A binder at this site on guanylate kinase from Peptoniphilaceae had to cover a surface rich in lysine, arginine and serine, with only scattered hydrophobic side chains. The site comprised a helix and loop spanning Thr15 to Asp24, a helical patch from Glu125 to Ala129, and a loop running into a helix from Ser158 to Ser165. All structures and outcomes below came from a structure prediction model and may not reflect real binding.

Target sequence: MIYLIVGSSGSGKTTQANILRKRDNFFRIITYTTRAPRKGEINEVDYFFVNRETFLKLKREDFFLEVTEYSNNYYGTPKLEIEKYINSDKNAVLVVDLNGVKKIKEKFKNSICIYLKLDQATLVERMNARGDSTKKIEDRLKAAQDFTPYANYILDASKSVSKISREISEIVDITQK

Starting binder sequence: PKFKSKEHEKEYYELLIEGAIREMKEVIDKVLRKGKITEKDLKELNELQEEFNEAVRRWKKAQ

Structure prediction before any mutation:
Amino acid sequence: MIYLIVGSSGSGKTTQANILRKRDNFFRIITYTTRAPRKGEINEVDYFFVNRETFLKLKREDFFLEVTEYSNNYYGTPKLEIEKYINSDKNAVLVVDLNGVKKIKEKFKNSICIYLKLDQATLVERMNARGDSTKKIEDRLKAAQDFTPYANYILDASKSVSKISREISEIVDITQK
Amino acid sequence: PKFKSKEHEKEYYELLIEGAIREMKEVIDKVLRKGKITEKDLKELNELQEEFNEAVRRWKKAQ
Repeated sequence: MIYLIVGSSGSGKTTQANILRKRDNFFRIITYTTRAPRKGEINEVDYFFVNRETFLKLKREDFFLEVTEYSNNYYGTPKLEIEKYINSDKNAVLVVDLNGVKKIKEKFKNSICIYLKLDQATLVERMNARGDSTKKIEDRLKAAQDFTPYANYILDASKSVSKISREISEIVDITQK
Repeated sequence: PKFKSKEHEKEYYELLIEGAIREMKEVIDKVLRKGKITEKDLKELNELQEEFNEAVRRWKKAQ
């Protein structure tokens, strides 16, 4: 089964994906990136670290199912890696943005999208508490992505890490068979 | 849940422990900014402490 964890920045989606990948029969889909590896990161384990020229060549060859740009670096999910898990009894987890979930749901309708949703009031409160400017908050609200049309499950991301992890585990237990 | 190894099981519960610690810090920081603690804050801290304690218990069993 393919599991997609989606939500805004600060929803805890990366934390929950990292918790899930520790389980038996759960695997990380390894993405490609143009950024340099950080200390402790291992090529072909954490990412496929490639230069910008190589990434763009792969993109032109339709190698990626989806491509995202972040902090002047590209990220891409390999089509064949996702297909490896579609016809298997293994589970794979990935964190994607709106473009990624749209592409994956179009091609793999049996994929399970879990939306970690923060309401706008909670998001604004958290951004204010960390010192974000009014303009940065307004820009974030205007750029807000609505994952609702693609979500199989919508969870309250204001709950604790442990409560959300338990809810995700229950979803996995009923959907992986 | 089932785990790939005892090491993965320990890491799983370490992530839950770290989450609880971070969340408790957020409540504490809010209390300090307000200059007072409410019953709602105390209830939230108590629930997080229970989650922390359970995660630590599970982590110890994964040894």

The 63-residue minibinder presented an N-terminal loop and two helices. Its loop and the early turns of helix 1 lay along target residues 18 to 26, while its Glu23, Glu47 and Glu51 faced target residues 160 to 163. Each candidate was made from, and compared with, the best design so far, termed the incumbent. All mutations were in the binder.

The predicted effect of F3K on binding, judged against the starting design, was a large reduction. In the binder's loop, Phe3 had only grazed target Lys22, Arg23 and Asp24, yet with lysine the model could not place the binder reliably. A positive charge beside two basic target residues may have been unfavorable.

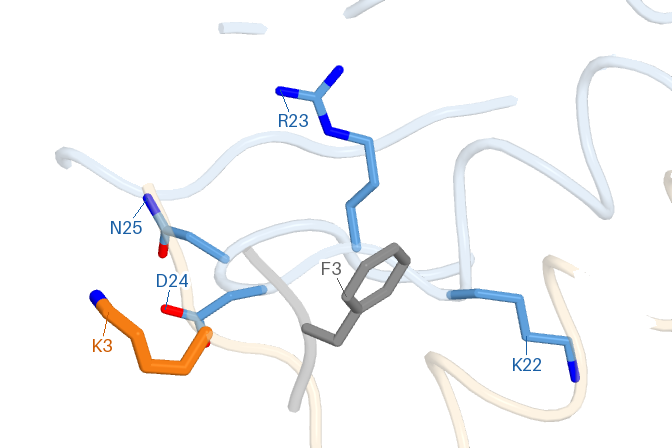
F3K overlaid on the earlier pose near target Lys22, Arg23 and Asp24, with the old side chain gray, the new one orange and target residues blue. The close-ups each come from a single predicted structure, whose polar contacts are dashed; the discussion ignores those that don't recur across predictions.

According to the prediction, the H8D+E23W variant bound worse than the incumbent. In helix 1, His8 had rested against target Lys22, which Asp8 scarcely reached. Trp23 lay against target Arg126, Ser160 and Val161 but lacked the hydrogen bond from Glu23 to the Val161 backbone. Either loss could have been responsible.

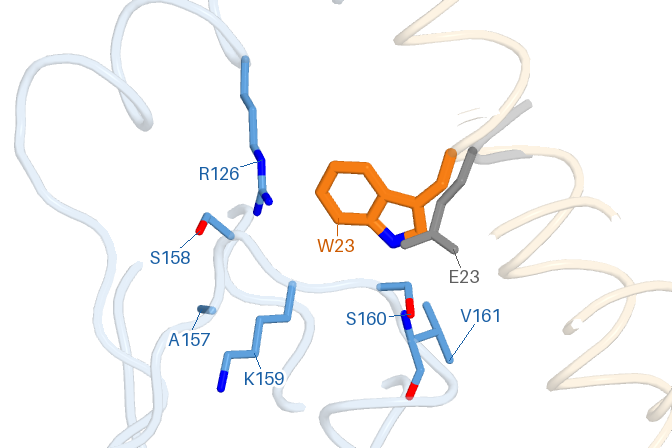
E23W with target Arg126, Ser160 and Val161.

Under E44R, predicted affinity went up. Glu44, in helix 2, had no persistent target contact, and Arg44 merely brushed target Ser158, Lys159 and Ser160, while binder Glu23 lost its packing against target Val161. These contacts did not explain the gain, although arginine's length may have helped it approach the loop. E44R was carried forward.

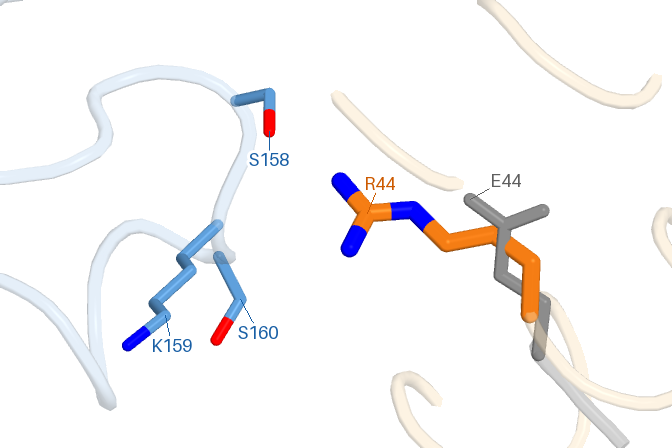
E44R with target Ser158, Lys159 and Ser160.

With R22Y, binding was expected to be much poorer. Binder Arg22, in helix 1, had lain at the edge of contact with target Thr15 and Val161, and the tyrosine variant had no dependable placement. Such light contacts left the cause unclear; a rigid ring may have fitted less easily than a flexible chain.

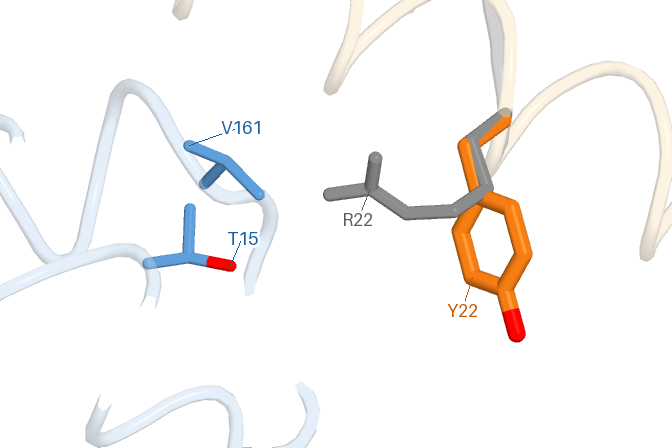
R22Y overlaid on the earlier pose near target Thr15 and Val161.

The E51Y variant was modelled to bind far worse. Glu51, in helix 2, had formed a hydrogen bond with target Ser160 and packed against Ser162, at the start of a target helix. Tyrosine replaced its carboxylate with a bulky neutral ring, and no convincing complex was obtained.

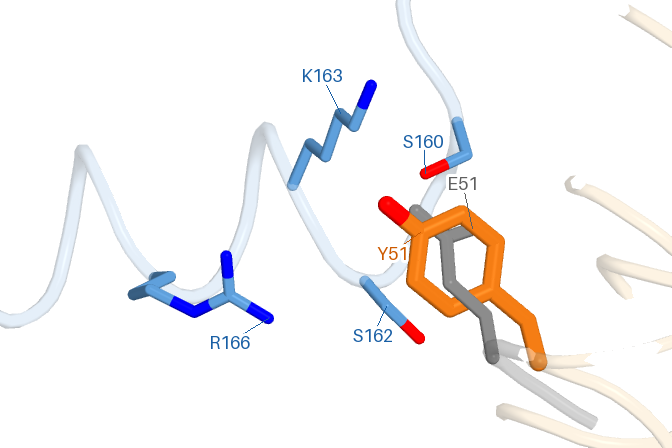
E51Y with target Ser160, Ser162 and Lys163.

For the binder carrying H8E+E51K, predicted association was strongly disfavored relative to the incumbent. The binding geometry became uncertain once binder His8, against target Lys22, and Glu51, against target Ser160 and Ser162, were both replaced. Lys51 would have brought a like charge near target Lys163, but the two mutations were not separated.

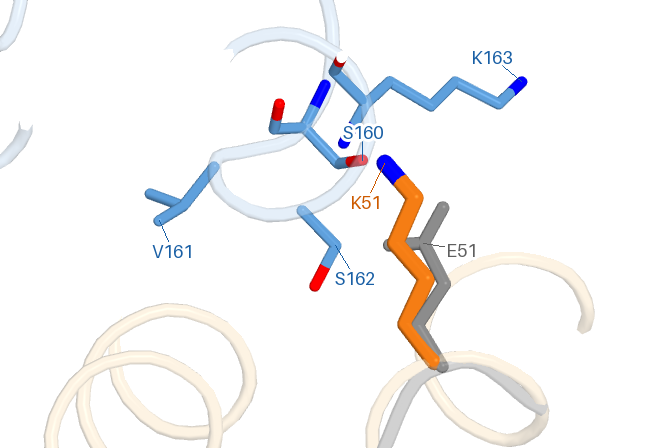
E51K overlaid on the earlier pose near target Ser160, Ser162 and Lys163.

The computed effect of L15Q on binding was a large reduction. Leu15, in helix 1, had nestled against target Asn18, Ile19 and Lys22, and glutamine left the complex poorly defined. A polar amide was probably a poor cover for Ile19 and the aliphatic stem of Lys22.

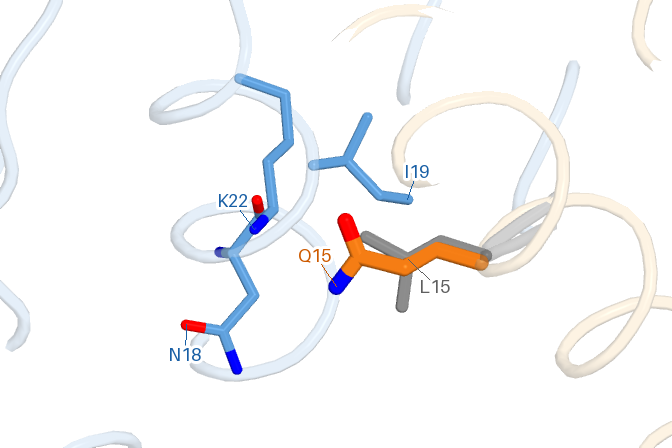
L15Q with target Asn18, Ile19 and Lys22.

The model predicted that E51P bound far worse than the incumbent. No trustworthy arrangement emerged to replace the contacts of binder Glu51 with target Ser160 and Ser162. Proline offered no side-chain hydrogen bond and, lacking a backbone NH, could also have distorted helix 2.

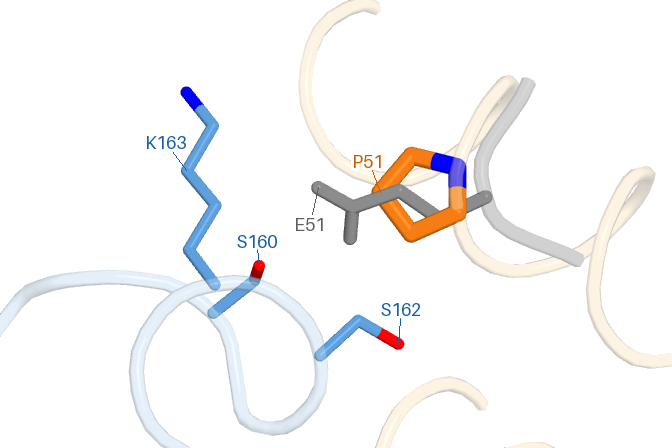
E51P with target Ser160, Ser162 and Lys163.

Under E51D, predicted affinity held steady. Binder Asp51 kept the hydrogen bond to target Ser160 and the packing on Ser162, and added a salt bridge to Lys163. Binder Leu16 and Glu23 also came against target Ile19 and Val161, respectively. The shorter carboxylate appeared an adequate substitute, but without a net gain the incumbent stayed.

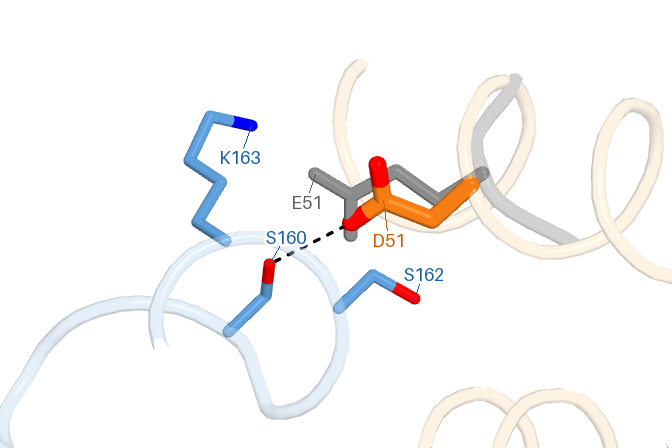
E51D with target Ser160, Ser162 and Lys163.

With E51S, binding was likely to be much poorer. Binder Ser51 still formed a hydrogen bond with target Ser160 but no longer packed on Ser162. New contacts elsewhere, including a bond from binder Arg44 to the target Ser158 backbone, did not compensate. Bonding to Ser160 alone seemed insufficient.

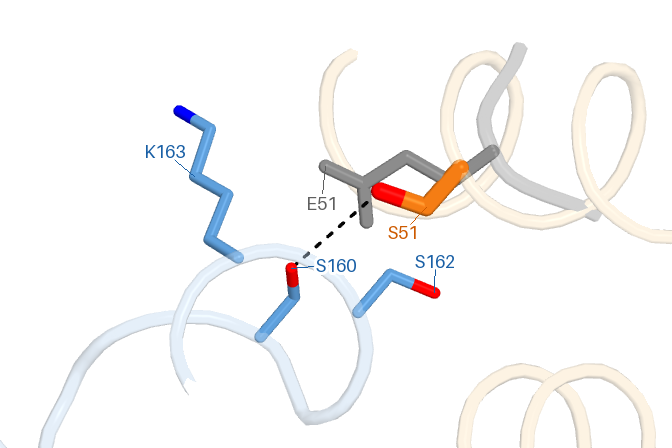
E51S with target Ser160, Ser162 and Lys163.

The E11Y variant was computed to bind far worse. Glu11, in helix 1, had both lain along target Lys22 and formed a salt bridge with it. With tyrosine the model settled on no clear binding mode, suggesting that a ring could not stand in for the charge pair.

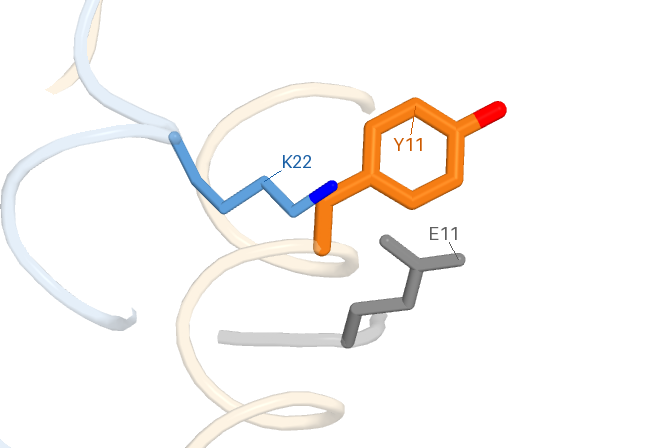
E11Y with target Lys22.

For the binder carrying E51Q, modelled association was strongly disfavored. Binder Gln51 preserved both the hydrogen bond to target Ser160 and the packing on Ser162, and further packing appeared elsewhere. Because glutamine resembles glutamate in shape, the result pointed to the missing negative charge. A carboxylate plausibly suited both target Lys163 and the partial positive charge at the start of its helix.

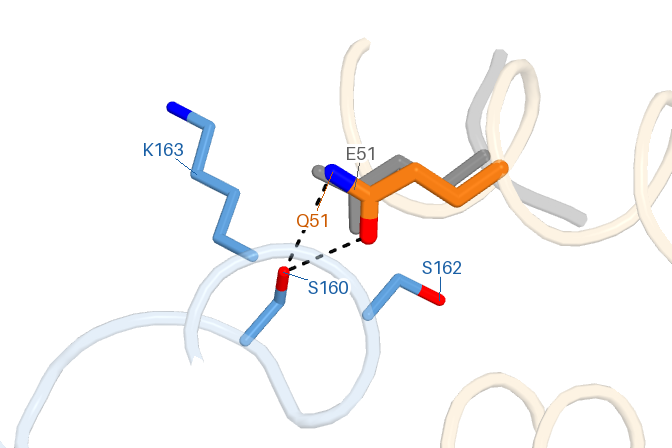
E51Q with target Ser160, Ser162 and Lys163.

The predicted effect of E23Q, judged against the incumbent, was an improvement. Binder Gln23 retained the packing of Glu23 on target Ser160 and its hydrogen bond to the Val161 backbone, and added one to the Lys159 backbone. Binder Arg44 also bonded to the target Ser158 backbone. An amide can donate as well as accept hydrogen bonds, which probably matched this exposed main chain better than a carboxylate did. E23Q joined E44R in the incumbent.

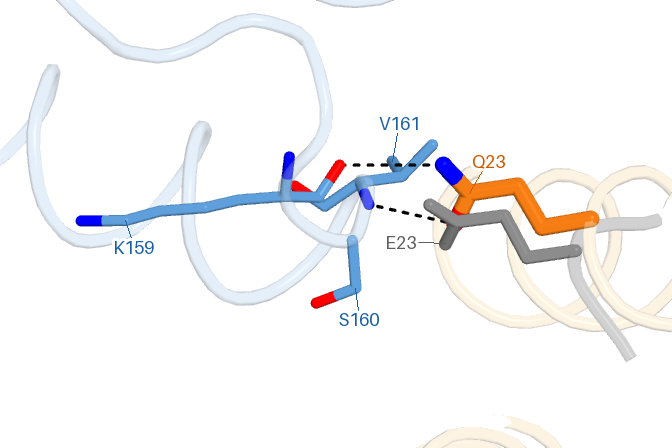
E23Q with target Lys159, Ser160 and Val161.

According to the prediction, K4P+H8N bound better than the incumbent. In the binder's loop, Lys4 had bonded to the backbone of target Arg21 and Phe26 and packed on Arg23, whereas Pro4 rested against target Asp24. Binder Asn8 exchanged the packing of His8 on target Lys22 for a hydrogen bond to that residue's backbone. Proline may have stiffened the loop, and the pair removed positive charge near a basic patch, but neither mutation was tested alone. Both were carried forward.

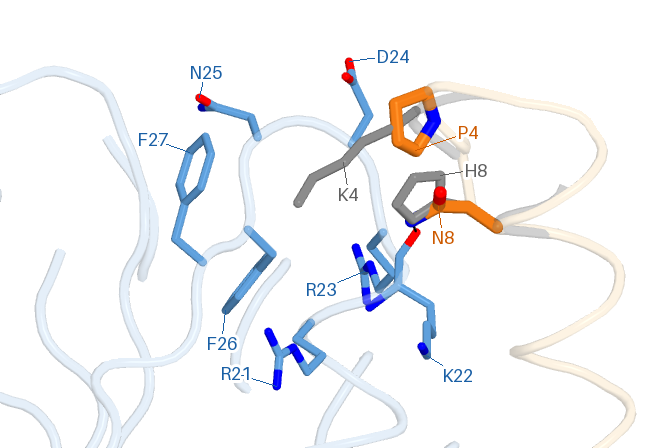
K4P+H8N with target Arg21, Lys22, Arg23, Asp24 and Phe26.

Under L42R, computed affinity was essentially unchanged. Neither leucine nor arginine at this helix 2 position touched the target consistently, although binder Glu47 gained packing against target Lys163. Distance from the interface probably explained the tolerance, and the mutation was not retained.

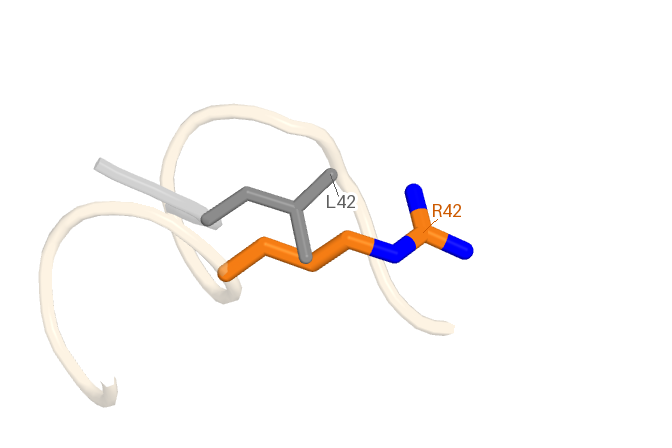
L42R, with no target residue close enough to be drawn.

With E51D made on the updated incumbent, binding was expected to be comparable. Binder Asp51 reproduced the contacts of Glu51 with target Ser160 and Ser162, this time without the salt bridge to Lys163. Charge again seemed more important than length, and glutamate remained in place.

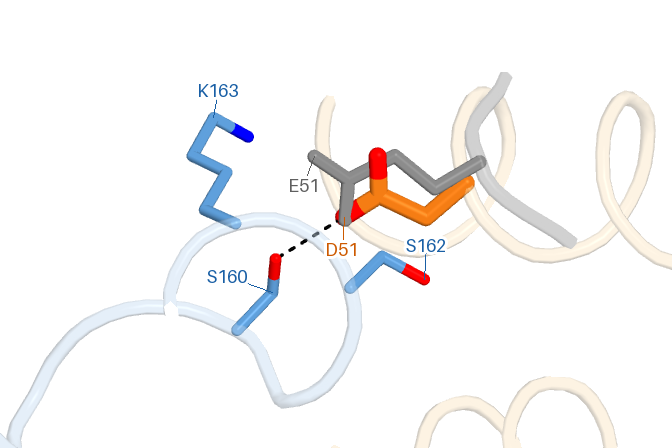
E51D with target Ser160, Ser162 and Lys163.

The F3Y+E51F variant was predicted to bind far worse. Binder Phe3 had by then been packing on target Arg23, and Glu51 had engaged target Ser160 and Ser162, but the double mutant could not be positioned with confidence. Losing the carboxylate could have sufficed, given the earlier results at position 51, so the effect of the tyrosine hydroxyl remained unknown.

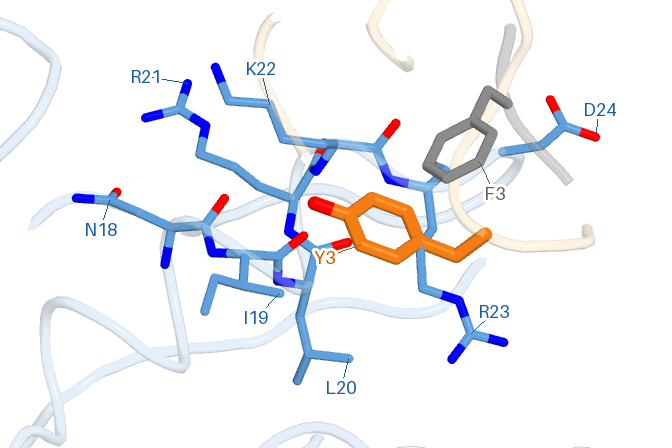
F3Y overlaid on the earlier pose near target Lys22, Arg23 and Asp24.

For the binder carrying F3H+E51D, predicted association was strongly disfavored relative to the incumbent. Binder Asp51 kept the usual contacts, and His3 both packed on target Arg23 and formed a hydrogen bond with it. However, binder Pro1 lost target Arg23, and binder Lys2 and Pro4 lost target Asp24, while binder Ser5 engaged target Lys22 and Asp24 instead. Since E51D alone had been neutral on this incumbent, F3H was the likelier cause, perhaps by shifting the loop.

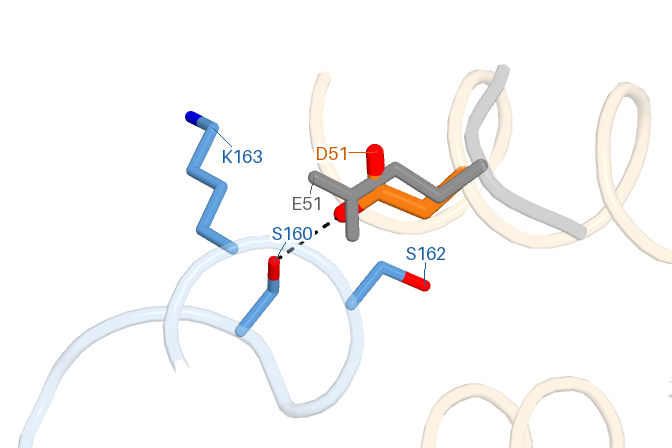
E51D with target Ser160, Ser162 and Lys163.

The modelled effect of L15T+L16Y on binding was a large reduction. In helix 1, Leu15 had covered target Asn18, Ile19 and Lys22, while Leu16 had only skimmed target Ile19, Val161, Ser162 and Ser165. The variant's position on the target was unresolved. Threonine offered less hydrophobic surface, echoing L15Q, and tyrosine may have crowded its neighbors, but their contributions could not be separated.

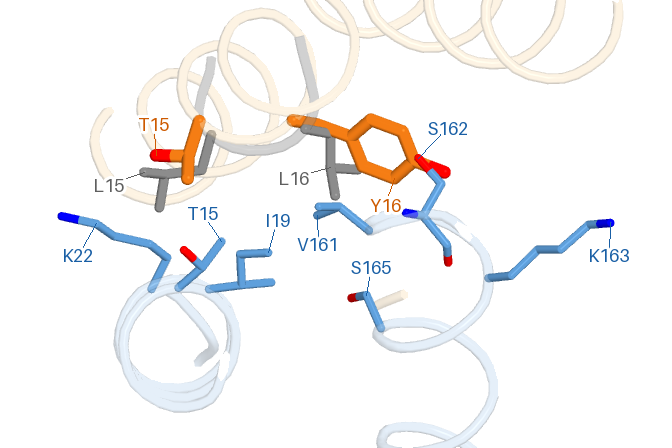
L15T+L16Y overlaid on the earlier pose near target Ile19, Lys22, Val161 and Ser162.

The best design overall carried K4P+H8N+E23Q+E44R. It was predicted to bind far better than the starting design, with a confidently modelled interface.

Final binder sequence: PKFPSKENEKEYYELLIEGAIRQMKEVIDKVLRKGKITEKDLKRLNELQEEFNEAVRRWKKAQ

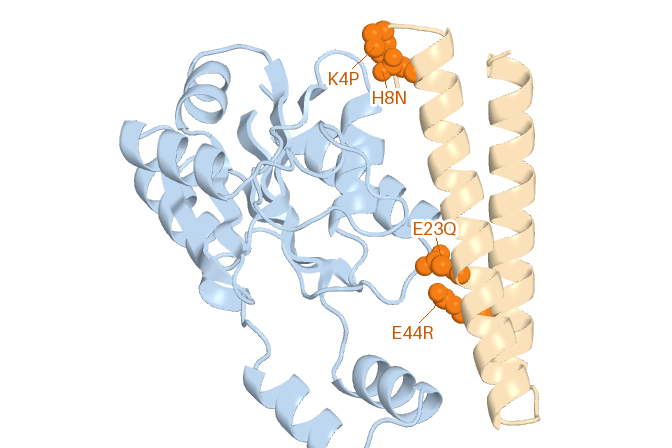
The final complex, with the target pale blue, the binder pale orange and side chains that differ from the start as orange spheres.

Taken together, the predictions favored a binder that combined hydrophobic cover and charge pairing with hydrogen bonds to exposed target backbone. Around target Ile19 and Lys22, they favored leucine at binder position 15 and glutamate at 11, alongside the untested Tyr12. At target Arg23 and Asp24, they favored phenylalanine at binder position 3. Binder Pro4 and Asn8, the latter bonded to the target Lys22 backbone, were supported only as a pair.

Along target Ser158 to Lys163, the predictions favored glutamine at binder position 23 and arginine at 44, both bonded to backbone in the final model, and a carboxylate at 51, either glutamate or aspartate. Binder Glu47 paired with target Lys163, binder Lys30 with target Glu125, and binder Arg33 bonded to the target Ala129 backbone, although none of these was varied.

The predictions argued against removing the negative charge at binder position 51, even with its contacts preserved, and against polar residues at 15, lysine or probably histidine at 3, and tyrosine at 11 or 22. Every candidate that introduced an aromatic residue was predicted to bind worse, some with other mutations present, so added bulk appeared less promising here than well-placed charges and hydrogen bonds.